The starting design was a 78-residue minibinder, modelled with its second helix lying against the helices and loops of a DUF86 domain-containing protein. Every structure and outcome here came from a prediction model, and no binding was measured.

Target sequence: MSPRERQRLQDILVAIAVIRSHLERGDLNDGLVVDAVRVRLIEIGQAVKALPQELLAQEPALPWAQIAGMRDRLAHRYFDASHAILAATVNEDLPILEAAVGRLERIVADAAVWPRP

Starting design: MTLEEIEKYFQELKKEAVEDIKTSPLEDLETYANMWARGFYFSIVIDPGVDFELAEKQYERFRQALKEEVDKKIKEEQ

The predicted pose of the binder on its target:
């Protein structure tokens, strides 16, 4: 169990919440909103890359390698992507990820309650 | 990426995605498949040799291939 693991899981949840906040004020037809959402998705991919495989294996159905790869893909200098496909990522994939991360958070929190040598 | 390289990557990633589909529970199965397809899209759209029309057509082709596997699994388990 690691404070770093808990922080990475929180980073994901915070990034998802920030994406929702951006979309309350604008939509993916606005290039500034797209750029802000892209940055949050990069942060999510980065946080997933930093999590141990043993923890991710507790949620084996999620394509964690694809999620982690968003950092490298979305950070690429030539990035320009279909707004419809980005919208699908935000509206369909993020809720599934959020639920899975919440379950992983409980696993990490339960292990931390009674630390033993 | 050339068309040949895209096709090779398509087939390689599809194998991984189909294995995930086959070993996953039915709940949210199509959403997981669509996550694989969007990952494929993002992997090819960043290549300057791949235009947006080609990337979107390959994405839809990949998404439909995985949907067929999802539908097959659902049918088999009913």
């Amino acid at each position: 169990m690691s404070p770093r693991e808990r922080q990475r899981l929180q980073d994901i949840l915070v990034a998802i919440a920030v994406i929702r906040s951006h979309l309350e004020r604008g939509d993916l037809n606005d290039g500034l909103v797209v750029d802000a959402v892209r940055v949050r998705l990069i942060e999510i991919g980065q946080a997933v890359k930093a999590l141990p495989q043993e923890l991710l294996a507790q949620e084996p159905a999620l394509p964690w390698a694809q999620i982690a790869g968003m950092r490298d893909r979305l950070a690429h200098r030539y990035f320009d992507a279909s707004h419809a496909i980005l919208a699908a990522t935000v509206n369909e994939d993020l809720p599934i990820l959020e639920a899975a991360v919440g379950r992983l958070e409980r696993i990490v929190a339960d292990a931390a309650v009674w630390p033993r040598p | 990426m050339t068309l040949e390289e895209i096709e090779k990557y398509f087939q390689e990633l599809k194998k991984e995605a189909v294995e995930d589909i086959k070993t996953s529970p039915l709940e949210d199965l199509e959403t997981y498949a669509n996550m694989w397809a969007r990952g494929f899209y993002f992997s090819i759209v960043i290549d300057p040799g791949v235009d947006f029309e080609l990337a979107e057509k390959q994405y839809e082709r990949f998404r439909q291939a995985l949907k067929e596997e999802v539908d097959k699994k659902i049918k088999e388990e009913q």

At one end of the binder's helix 2, Asp28, Tyr32, Met35 and Trp36 covered a largely nonpolar target patch that included Leu62, Pro63 and Ile96. Midway along, Arg38 formed salt bridges with target Glu92 and Asp93. Further on, binder Tyr41, Phe42, Ser43 and loop residue Ile46 met the target between Arg73 and Leu86, joined by Phe52 and Tyr59 from helix 3.

The first variant, F40G in helix 2, was predicted to diminish binding relative to the start. Phe40 had only grazed target Gln66, yet the glycine variant could not be placed with confidence. So small a contact explained little, and the cost may have come from destabilizing the binder's own helix.

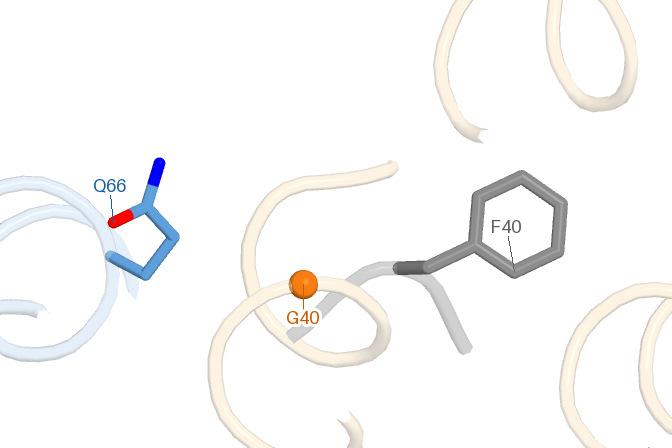
F40G beside target Gln66, with the old side chain in gray, the new residue in orange and the target in blue. Dashes in these pictures mark polar contacts in a single prediction; the description keeps to bonds found in a majority of the models.

I46Y, in the loop after helix 2, gave a large predicted loss. Ile46 had rested against target Arg73 and His76, and no reliable pose emerged with tyrosine. The longer, rigid aromatic side chain may have been too bulky for this spot.

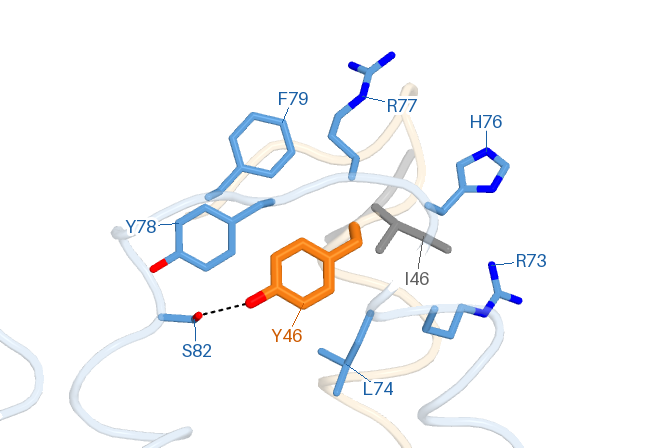
I46Y with the target segment around Arg73, His76 and Phe79.

With Y59F in helix 3, the design underperformed badly in silico. Tyr59 had leaned on target Ile85, and removing just its hydroxyl left the binding mode uncertain. That suggested a role for the hydroxyl, although the contacts showed no hydrogen bond to the target to account for it.

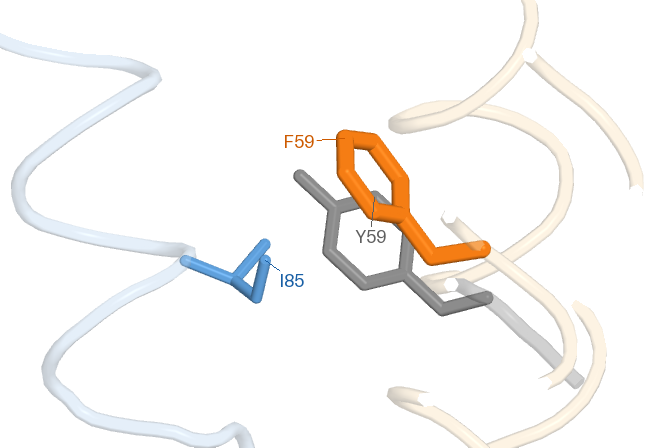
Y59F next to target Ile85.

M35I was predicted to diminish binding sharply. From helix 2, Met35 had reached target Pro63, Ile67 and Asp93, whereas the isoleucine variant had no dependable placement. A shorter side chain that branches near the backbone probably could not follow this surface as flexible methionine did.

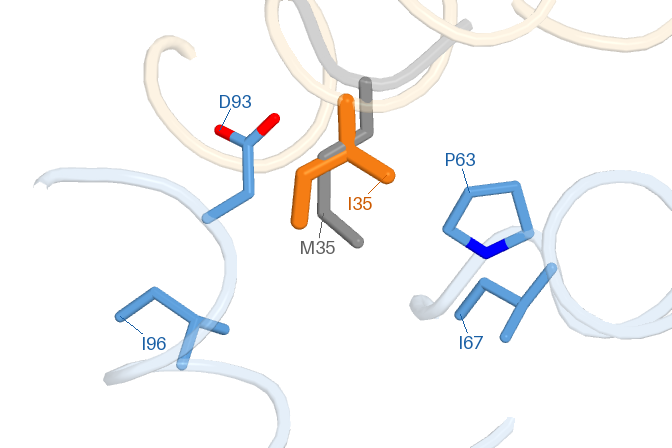
M35I among target Pro63, Ile67, Asp93 and Ile96.

A predicted loss followed G39Y, also in helix 2. Gly39 had made only glancing contact with target Gln66 and Arg73, and the model was unsure where the tyrosine variant belonged. The helix likely passed too close to the target here to admit a ring.

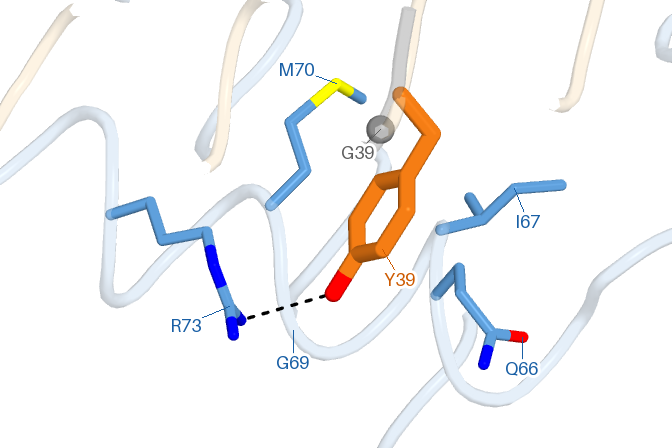
G39Y with target Gln66, Ile67, Gly69, Met70 and Arg73.

Y59R underperformed the start by a wide margin in silico. It replaced the ring lying on target Ile85 with a flexible, charged chain, and no trustworthy complex resulted. Taken with Y59F, this suggested that neither a ring nor a polar tip alone could stand in for tyrosine.

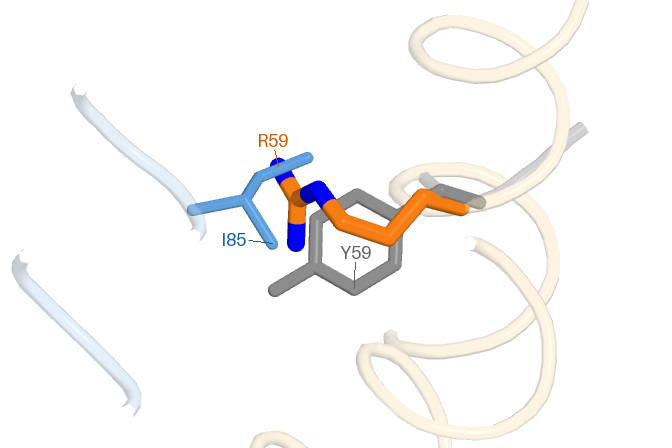
Y59R laid onto the earlier design's pose, beside target Ile85.

Y32L, early in helix 2, brought a large predicted loss. Tyr32 had spread across target Ala61, Leu62 and Ile96, while the leucine variant found no convincing position. Leucine kept the nonpolar character but perhaps lacked the reach and flat face to span the patch. The starting design remained the current lead.

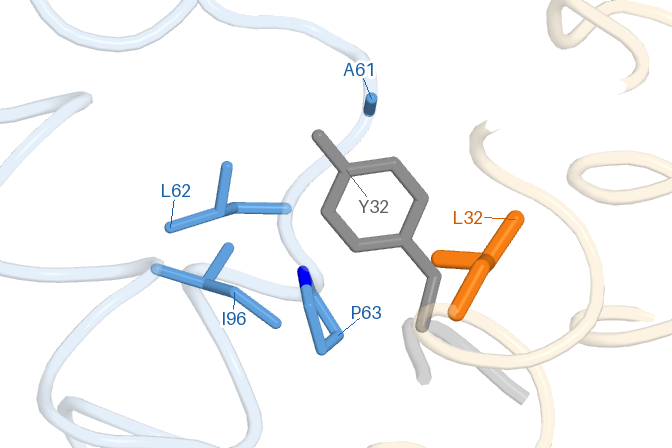
Y32L against target Ala61, Leu62, Pro63 and Ile96.

F42W, late in helix 2, was predicted to boost binding greatly. Phe42 had contacted target Arg73, Leu74, Phe79 and Leu86. Trp42 nestled against target Leu74, Ala81, Ile85 and Leu86, hydrogen-bonded to Thr89, and made a backbone hydrogen bond to Arg73. The indole, a broad nonpolar surface carrying an NH donor, seemed well suited to a greasy pocket with a threonine in reach.

Contacts also shifted along the helix. Binder Met35 gained target Leu62 and Ile96 but lost Ile67, and binder Trp36 gave up target Gln66 while gaining a hydrogen bond to the Ala61 backbone. Binder Asp28 no longer touched target Ile96. This variant became the current lead, and F42W was carried forward.

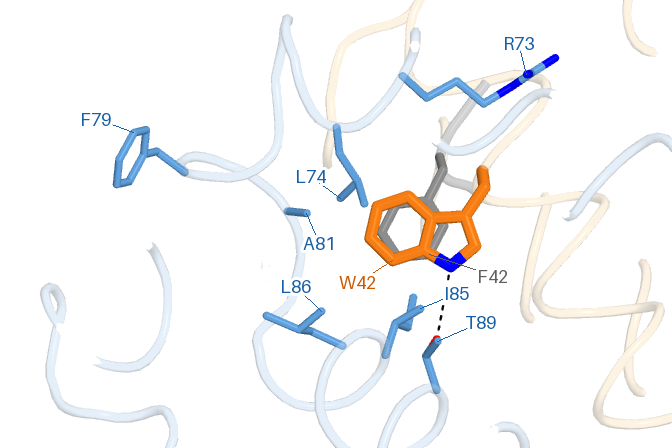
F42W surrounded by target Arg73, Leu74, Phe79, Ala81, Ile85, Leu86 and Thr89.

On that background, R38M produced a steep predicted loss. Arg38 in helix 2 had lain along target Ile85 and Ala88 while forming salt bridges with Glu92 and Asp93. The methionine variant could not be positioned reliably, plausibly because it offered the two carboxylates neither a charge nor a hydrogen bond donor.

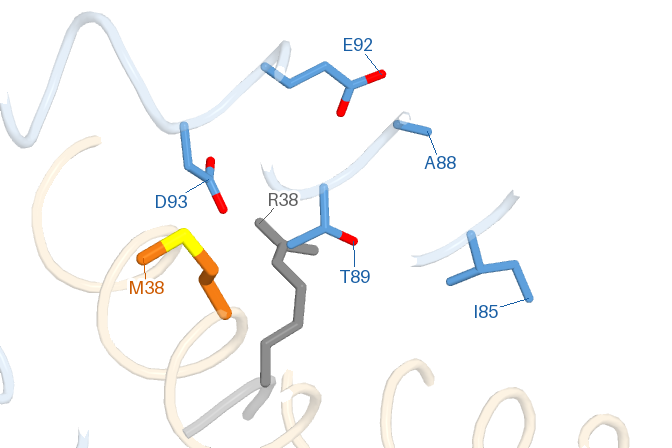
R38M facing target Ile85, Ala88, Thr89, Glu92 and Asp93.

R38N underperformed the current lead in silico, though less severely. Asn38 still touched target Ile85 and hydrogen-bonded to Asp93, but both salt bridges and the Ala88 contact were gone. A short neutral donor apparently replaced only part of what the long, positive arginine supplied.

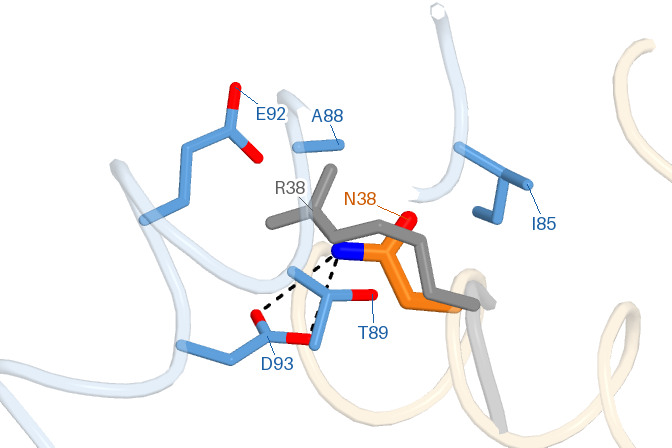
R38N with target Glu92, Asp93 and nearby Ile85, Ala88 and Thr89.

For W36Y in helix 2, the predicted loss was large. Trp36 had covered target Leu62 and Pro63 and hydrogen-bonded to the backbone of Ala61. With tyrosine the arrangement of the complex was doubtful. Its smaller ring and differently placed donor may have been unable to provide the packing and the bond together.

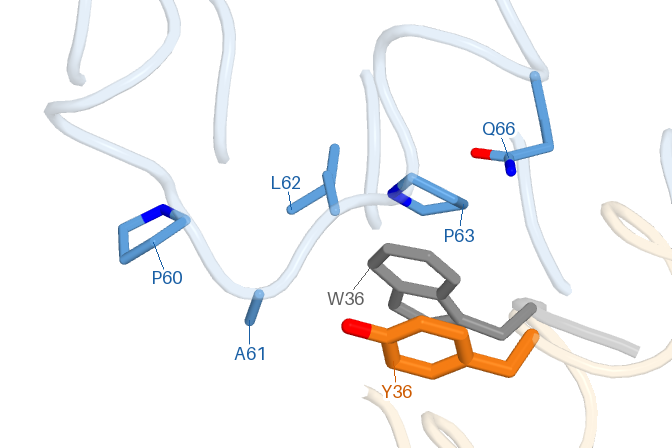
W36Y beside target Pro60, Ala61, Leu62, Pro63 and Gln66.

W42V was predicted to diminish binding strongly. It removed the indole that had sat among target Leu74, Ala81, Ile85 and Leu86 and bonded to Thr89, and no well-defined pose remained. Valine, phenylalanine and tryptophan ranked in order of size, consistent with a pocket that rewarded filling.

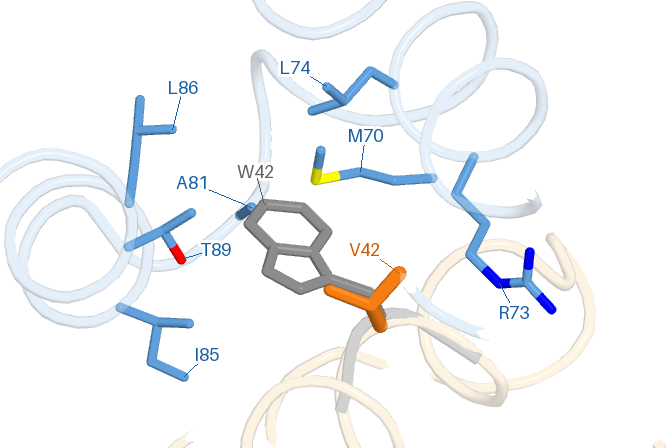
W42V laid onto the earlier design's pose, with target residues including Leu74, Ile85, Leu86 and Thr89.

T31K, in helix 2, outperformed the current lead in silico. Threonine and lysine both rested on target Ile96, so the contacts did not explain the gain. Lysine's greater helix propensity, or its charge on a face approaching acidic target residues, may have helped. The current lead now carried T31K and F42W.

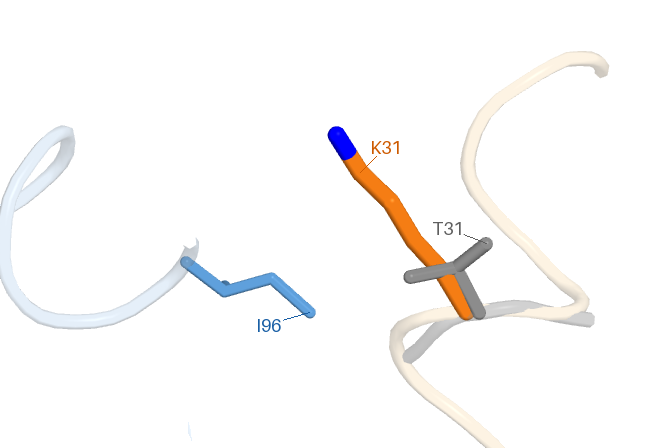
T31K alongside target Ile96.

T23S left predicted binding essentially unchanged. Thr23, in the loop before helix 2, had touched target Pro60, while serine kept no consistent contact with the target. This peripheral contact seemed to matter little, and the substitution was not kept.

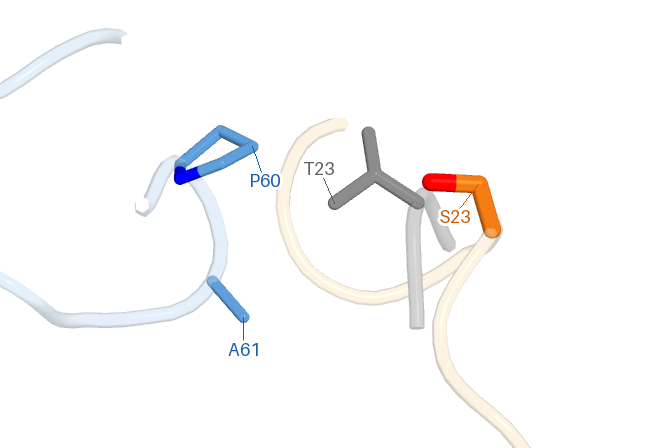
T23S near target Pro60 and Ala61.

E56I in helix 3 came out about level with the current lead in silico. Glu56 had hydrogen-bonded to target Ser82, whereas isoleucine only brushed Ser82 and Ile85. The bond may have been worth little, as is common where water can compete for the partners. Glu56 stayed in place.

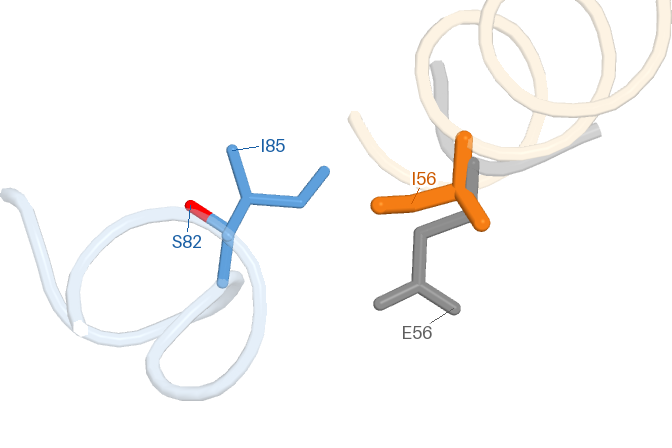
E56I with target Ser82 and Ile85.

I46G yielded a predicted gain. Ile46 had pressed against target Arg73 and His76, and glycine scarcely reached Arg73, but new contacts appeared elsewhere. Binder Ser43 made a backbone hydrogen bond to target Arg73, binder Asp47 settled against the same arginine, and binder Leu13 met target Gln66. Binder Tyr32 lost its contact with target Leu62. A smaller, more flexible residue may have let the loop fit around Arg73, which would also agree with the predicted loss for bulky tyrosine. The substitution was kept.

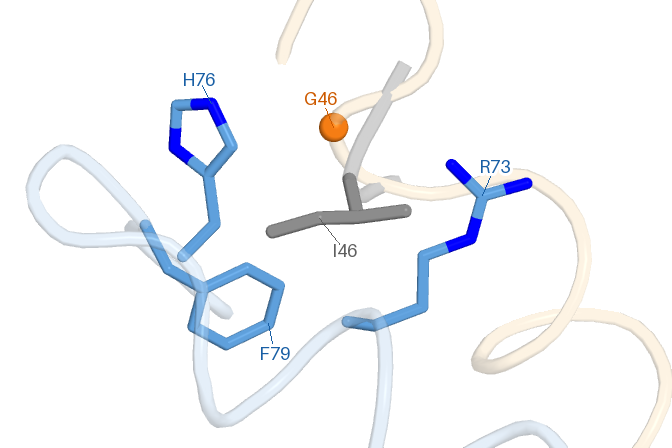
I46G beside target Arg73, His76 and Phe79.

The best design of the series combined T31K, F42W and I46G. It far outperformed the start in silico, and its interface was predicted with confidence.

Final design: MTLEEIEKYFQELKKEAVEDIKTSPLEDLEKYANMWARGFYWSIVGDPGVDFELAEKQYERFRQALKEEVDKKIKEEQ

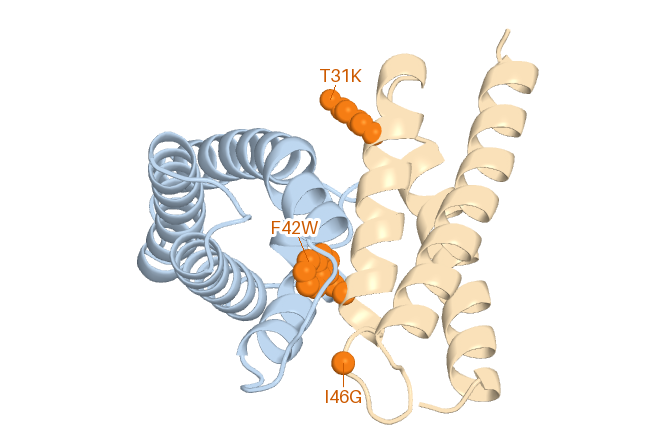
The whole final complex, with the target in pale blue, the binder in pale orange and the side chains that differ from the start as orange spheres.

Overall, the predictions favored a binder helix that matched three neighboring target surfaces. The pocket around target Leu74, Ile85 and Leu86 preferred a large aromatic able to bond to Thr89, supplied by binder Trp42. The acidic target pair Glu92 and Asp93 preferred the long, positive binder Arg38. The patch formed by target Ala61, Leu62, Pro63 and Ile96 was best covered by the broad rings of binder Tyr32 and Trp36 with flexible Met35 between them.

Around that core, the predictions favored lysine at binder position 31, tyrosine at 59 against target Ile85, and glycine at 46, beside the final salt bridge from binder Asp47 to target Arg73. Binder positions 23 and 56 each tolerated the one substitution tried. The changes they counted against were bulky rings at 39 or 46, smaller side chains at 32, 36, 40 or 42, beta branching at 35, loss of charge at 38, and phenylalanine or arginine at 59.